Mutating a minibinder against a Paracoccaceae acetyltransferase

The target is an acetyltransferase from Paracoccaceae.

Target sequence: MLRLFRAKIGRQVHIYPTVRITIPWNLKIGEFAAVGDRAILYALGTITIGARATVSQGAHICAGTHDLTDPARPLLKPPILIGEDAWVCADAFVGPGVTIGAGAILGARGVTMRDLPPGTRAAGNPARIIKGKQK

Starting binder sequence: QEYMDADTAITFSEIAFRNLKETLKKLGYFSENFEKLKKAFKVFEKNPKNLSKKDKDNFNRAADKFIEEYEKLMEFQ

Co-folded model of the target and the binder:
Amino acid sequence: MLRLFRAKIGRQVHIYPTVRITIPWNLKIGEFAAVGDRAILYALGTITIGARATVSQGAHICAGTHDLTDPARPLLKPPILIGEDAWVCADAFVGPGVTIGAGAILGARGVTMRDLPPGTRAAGNPARIIKGKQK
Amino acid sequence: QEYMDADTAITFSEIAFRNLKETLKKLGYFSENFEKLKKAFKVFEKNPKNLSKKDKDNFNRAADKFIEEYEKLMEFQ
């Protein structure tokens, strides 16, 4: 049990039973975080979901890729960090090695292969930061 | 909060075992270590607060063997 629970799951975390998890012990999920229906946690590398963050239904957190510059195509496991209070909205995609900054929002069906600064909002494919007044 | 309470641990473990079982099935891969781990977990589910040292050690040993096996299997994805 201890090895499988090396996954650090905080109190009052809500994970839908339909969530796909590649390697469960690669997860770190902070207290009060939520992972929605049919989300995909492709945790070949570590996926860290900060406290109170939301990974909404159908979102895809993809912590794995292959090195295409090497003919053998070796597996790469760049970690993903979803910052505390961040919101990865429905059906969005977060690519390998990306950090979603604290309080940032990646809009529904948004696709990012790059970090989002804390407190920013981004949308689209590829996701672009939406400039506007502080809400 | 570095660790979950007993109820959260059982719920997460059920989700984890379902995912591991489904992945092995899709790959057509039989793992004796996984079968041993499932049996060890059933002992934990029946008596989560009073698991003996022997039962804990048995579970951890099965888990270590399966984890190593499964991580190697995932490197072919």

All structures and binding outcomes here are computed predictions, not experimental measurements.

1. Which way does predicted binding move with F59M in the starting binder, our first parent? Result: It stays flat, so the parent is kept. In helix 3, F59 rests against target L4, while methionine meets target L2, exchanging one hydrophobic contact for another. Binder E22 also loses its salt bridge to target R20.

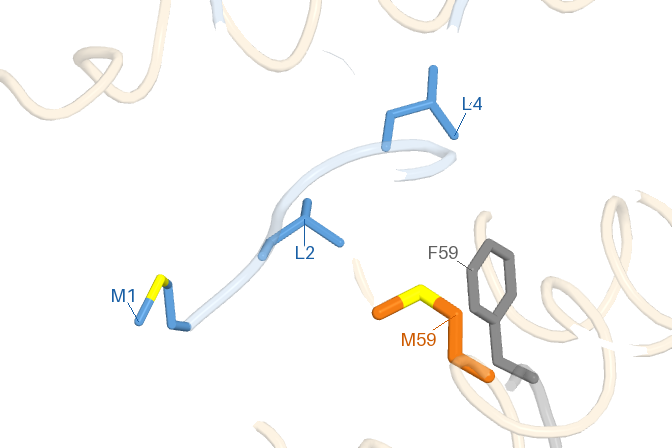
F59M beside target M1, L2 and L4, with the old side chain gray, the new one orange and target residues blue. Here and below, any dashes link polar atoms that lie close in one sampled model; the text follows the consensus of the predictions, so the two can differ.

2. Is M4V expected to raise or lower affinity? Result: Neither, and the parent stays. This loop residue leaves target F5 and I9 for target R11, while binder Q1 reaches target K8. The new contacts may offset the lost ones.

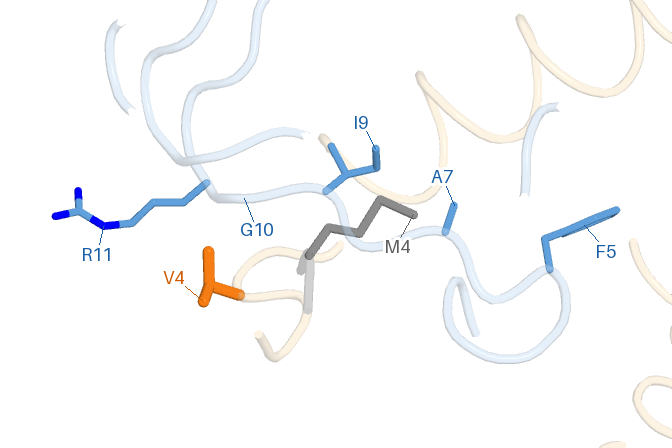
M4V with target F5, I9 and R11.

3. Do Q1Y, F12L and F41Q leave predicted binding better or worse than the parent's? Result: Worse. In helix 1, F12 spans target A7, I9, I15, P24 and L27; leucine reaches only target F5, I9 and I15. Binder positions 1 and 41 make little or no contact here, so losing the broad ring is the likeliest cause, though it is not tested alone.

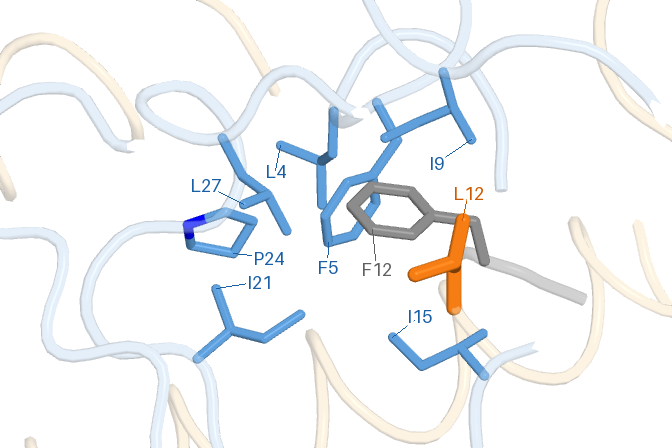
F12L among target F5, I9, I15, P24 and L27.

4. Does E71D favour or disfavour modelled binding? Result: It does neither and is not kept. The shorter acid in helix 3 still touches target W25 and hydrogen-bonds to it, which probably explains the tolerance. Binder F66 also meets that tryptophan.

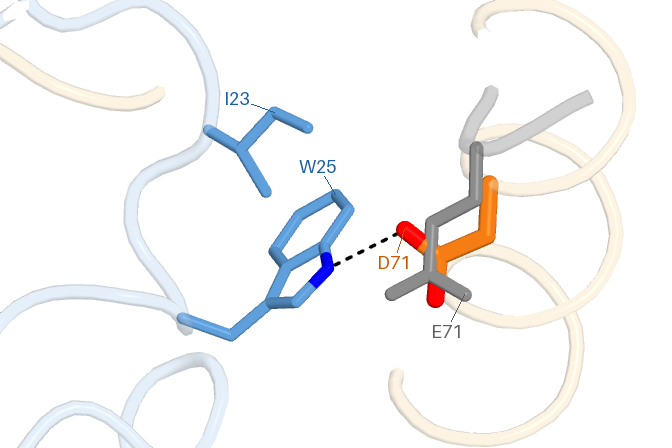
E71D with target I23 and W25.

5. Does E2K cost any predicted binding? Result: No, binding holds, and the parent is unchanged. Neither side chain at this loop position has a lasting target contact, so the charge reversal seems to go unfelt. Elsewhere, binder L51 picks up target L2.

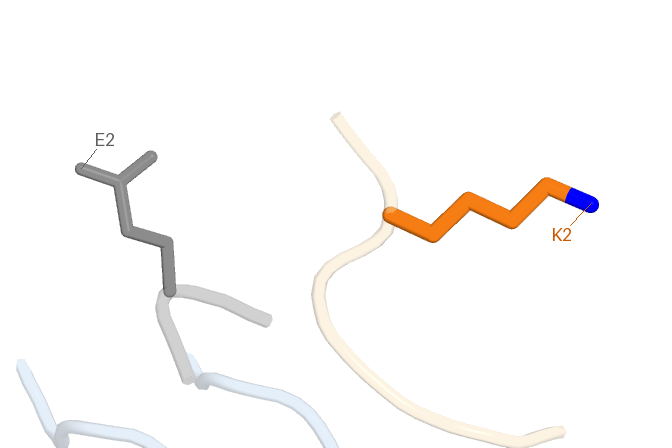
E2K, with the old binder overlaid on the new pose and no target residue near enough to draw.

6. In which direction does E22L move predicted binding? Result: Upward, and this mutant becomes the parent. A salt bridge from helix 1 to target R20 gives way to a glancing leucine contact, which does not explain the gain. Mutant 1 suggests the bridge is dispensable, and leucine may help by favouring the helix.

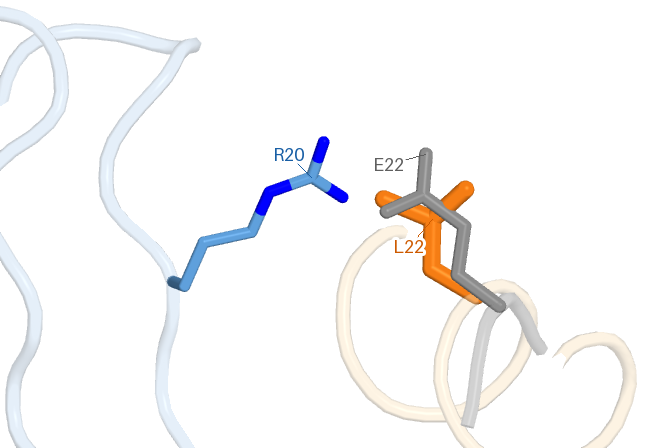
E22L beside target R20.

7. Are L20Y, A63D and E71D expected to enhance or reduce affinity? Result: They are expected to reduce it greatly. Y20 keeps target P24 and W25 and adds target F5. D63 trades target L4 for F5, hydrogen-bonding to its backbone. Binder positions 71 and 75 lose this parent's salt bridges to target R6 and K77, respectively. Those losses, or polar groups entering a hydrophobic patch, could be responsible.

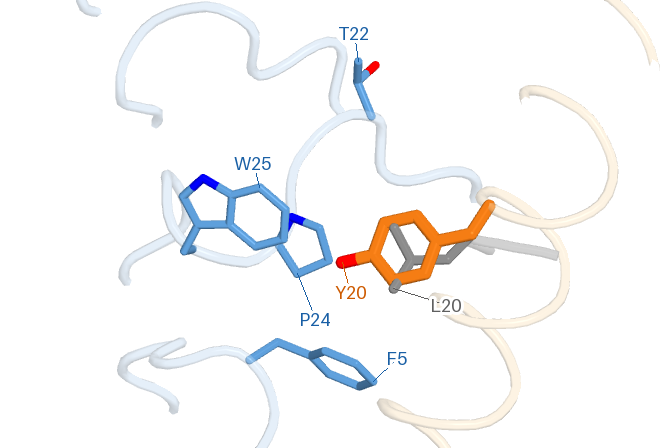
L20Y with target F5, P24 and W25.

8. Is the binder predicted to bind better or worse with Y3N, T11S and F59L? Result: Better, and all three join E22L in the parent. Binder positions 3 and 11 have no stable target contact before or after. L59 keeps target L2 but releases target L4. The contacts offer no clear explanation, and no single mutation can take the credit.

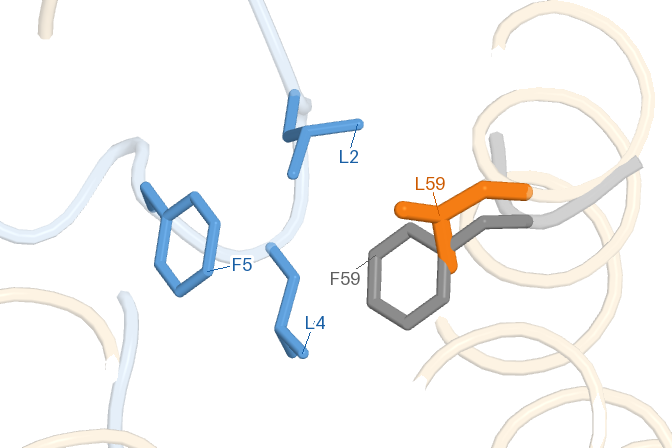
F59L with target L2, L4 and F5.

9. Do I15A, L59F and I67R favour or disfavour computed binding? Result: They strongly disfavour it. Binder A15 no longer reaches target I15, and F59 switches from target L2 to L4. R67 retains target W25 but brings positive charge near target R6. Repulsion and lost hydrophobic packing are both plausible contributors.

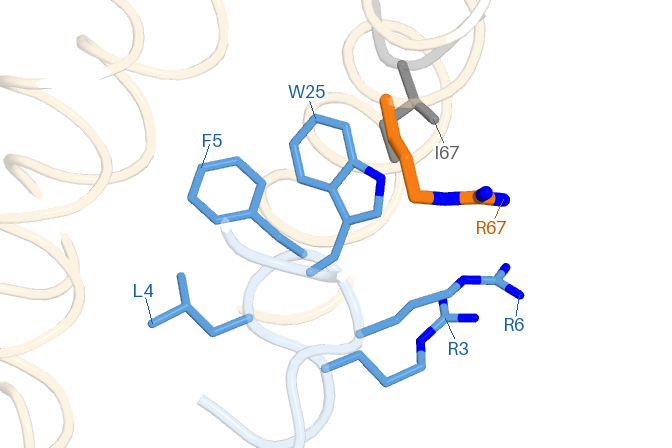
I67R with target R3, R6 and W25.

10. Does E71V cost anything in predicted binding? Result: Yes, binding weakens. Valine still touches target W25 but can form neither the hydrogen bond to it nor the salt bridge to target R6. Since aspartate is tolerated in mutant 4, the acidic group appears to matter more than side-chain length.

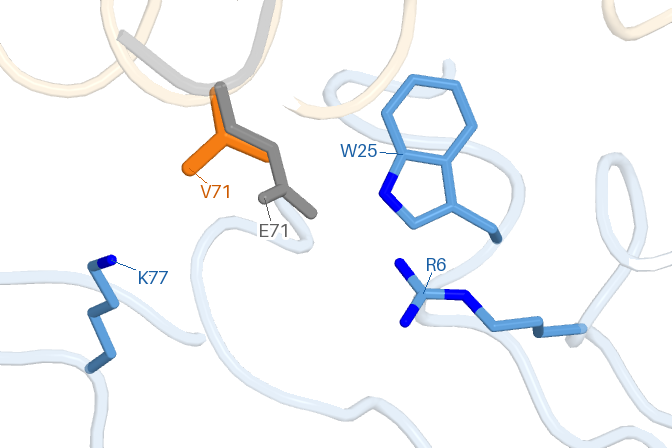
E71V with target R6, W25 and K77.

11. Where does modelled binding go with Q1D, I15V and N19S? Result: Downward. D1 leaves target K8, while V15 gains neighbours in target P17, V19 and I21. S19 keeps hydrogen bonds to the backbone of target V19 and I21, but both it and binder T23 lose theirs to target R20. The thinner polar network may outweigh the added packing.

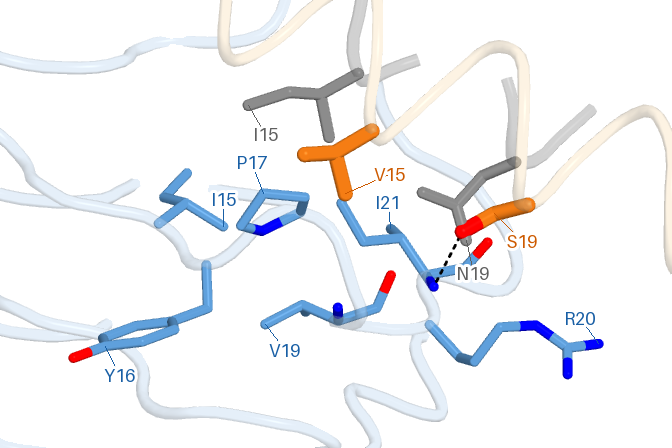
N19S and I15V with target I15, P17, V19, R20 and I21.

12. Should we expect L22K, L37N and F44H to raise or lower affinity? Result: The prediction is a steep fall. L22, which lies against target R20 in this parent, becomes a positive charge beside that arginine. The two helix 2 mutations remove faint contacts with target L4 and L2. The binder shifts, and its Y70 loses a hydrogen bond to the backbone of target T22. Repulsion may contribute, as may a disturbed binder core.

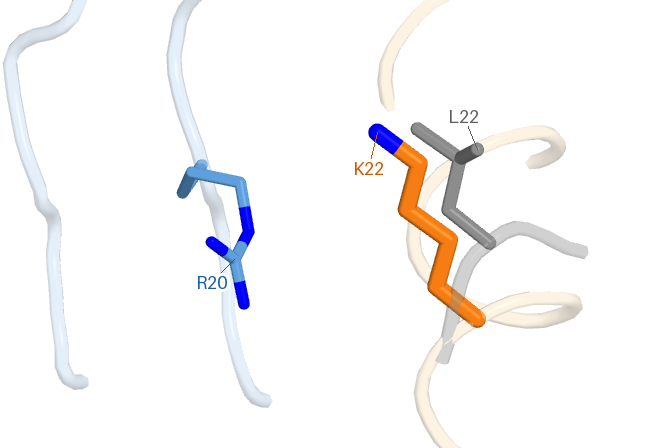
L22K beside target R20.

13. Do Q1L, N19F and I67Y make predicted binding better or worse? Result: Much worse. L1 lets go of target K8. F19 still lies against target R20 and I21 but forfeits all of asparagine's hydrogen bonds to that loop. Y67 gains hydrogen bonds to the backbone of target L4 and F5. As in mutant 11, losing N19 is a likely cause, though not an isolated one.

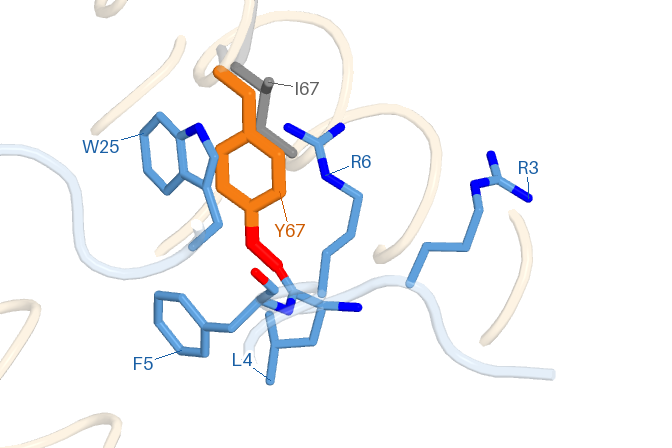
I67Y with target L4, F5, R6 and W25.

14. Do A9P, R18K and L20V help or hinder modelled binding? Result: They hinder it. P9 only grazes target F5, V20 keeps target P24 but loses W25, and the binder shifts. K18 preserves the hydrogen bond to the backbone of target P17. Proline straining helix 1 and valine's shorter reach are the likelier causes.

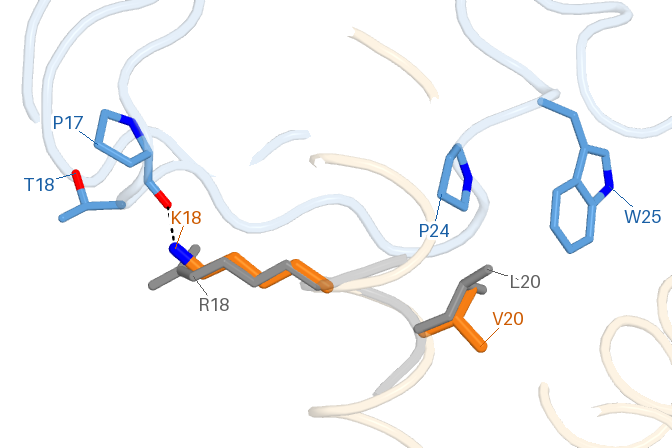
L20V and R18K with target P17, P24 and W25.

15. Is there a predicted binding cost to A16E, F41W and I67K? Result: Yes, binding drops. E16 adds target F5 to its contact with target P24, which binder F12 loses. W41 moves from target F5 to L4, and K67 exchanges target R3 for F5 while keeping W25. Two new charges against hydrophobic surface may be unfavourable, but the effects cannot be separated.

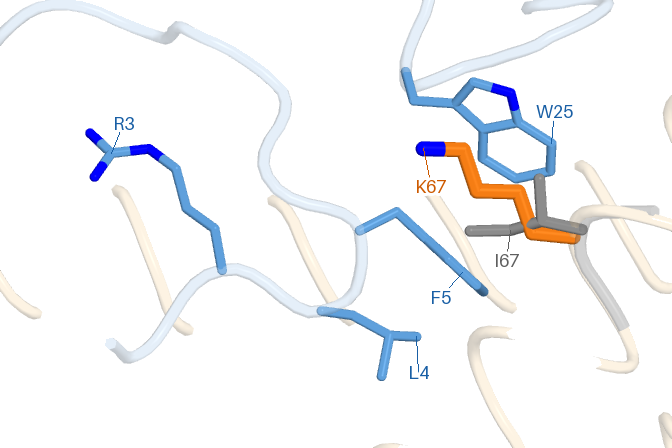
I67K with target R3, F5 and W25.

16. Which way does A9L send predicted binding? Result: Nowhere, so the parent stays. Alanine and leucine both sit against target F5. This helix 1 site seems to have room for more bulk without rewarding it.

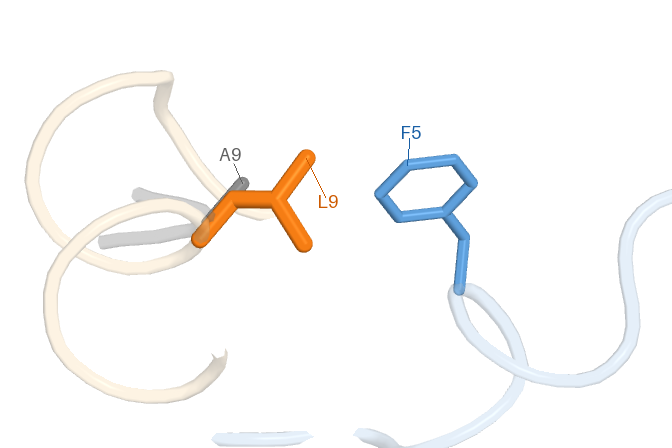
A9L beside target F5.

17. Is Q77N expected to strengthen or weaken affinity? Result: Neither, and it is not kept. The binder's terminal glutamine only brushes target Y42, L44 and H66, so their loss with the shorter asparagine probably matters little.

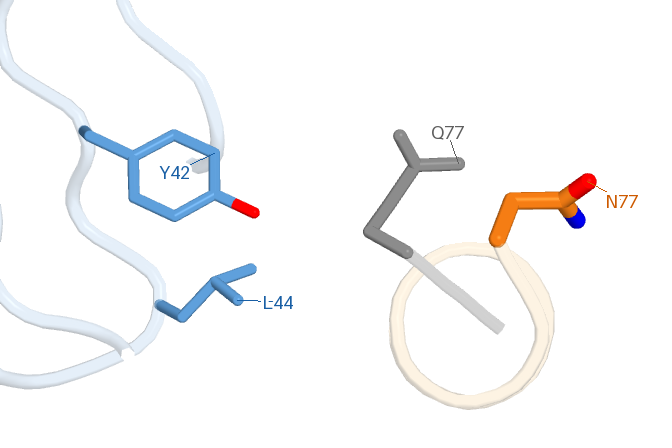
Q77N with target Y42 and L44.

18. Does M4L leave computed binding better or worse than the parent's? Result: Worse. Leucine gives up target F5 and I9 and merely skims target H14. Valine loses the same partners in mutant 2 but finds firmer replacements, which may explain the difference, although the parents differ too.

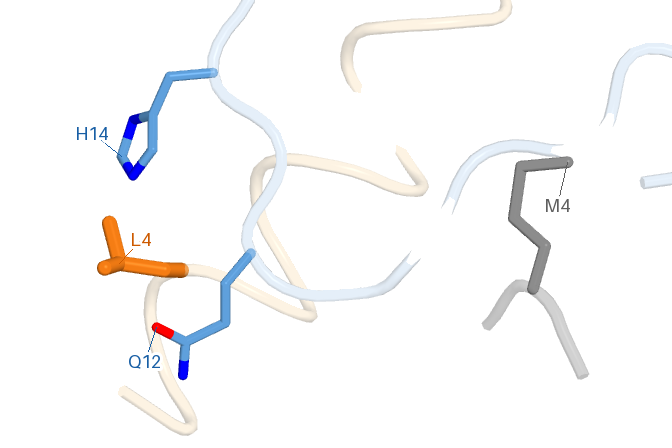
M4L with target Q12 and H14, the old binder overlaid on the new pose.

The best design is mutant 8, carrying Y3N, T11S, E22L and F59L. It is predicted to bind far better than the starting binder, with a confidently modelled interface.

Final sequence: QENMDADTAISFSEIAFRNLKLTLKKLGYFSENFEKLKKAFKVFEKNPKNLSKKDKDNLNRAADKFIEEYEKLMEFQ

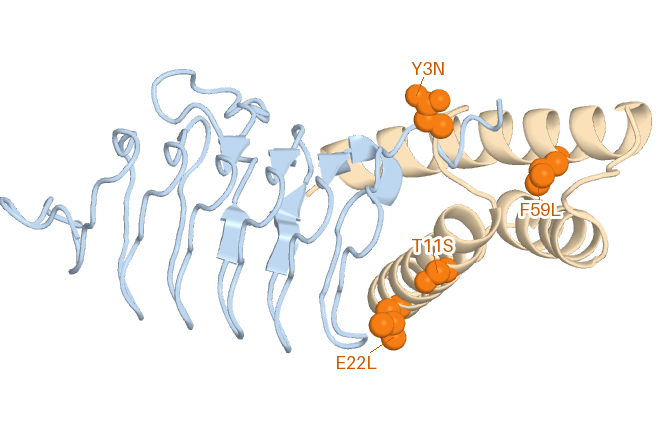
The final complex, with the target pale blue, the binder pale orange and side chains that differ from the start as orange spheres.

What does this target want from a binder? On helix 1, the predictions favour a broad aromatic at F12 for the hydrophobic patch around target I9, I15 and P24. They also favour nonpolar I15, small A16 and an L20 long enough to reach target W25. Binder N19, helped by R18 and T23, supplies hydrogen bonds to the target loop from P17 to I21. These preferences are inferred from contacts and combined mutations; the preference for leucine over glutamate at binder position 22, facing target R20, is shown on its own.

On helix 3, the predictions favour a hydrophobic residue at 59 near target L2, with aliphatic I67, aromatic Y70 and an acid at 71 gathered around target W25. In the binder's opening loop, methionine at 4 suits target F5 and I9, although valine is tolerated. The predictions argue against positive charge near target R6 or R20, charged side chains against target F5 and P24, proline within helix 1, and trading hydrogen bonds at binder positions 19 or 71 for packing alone.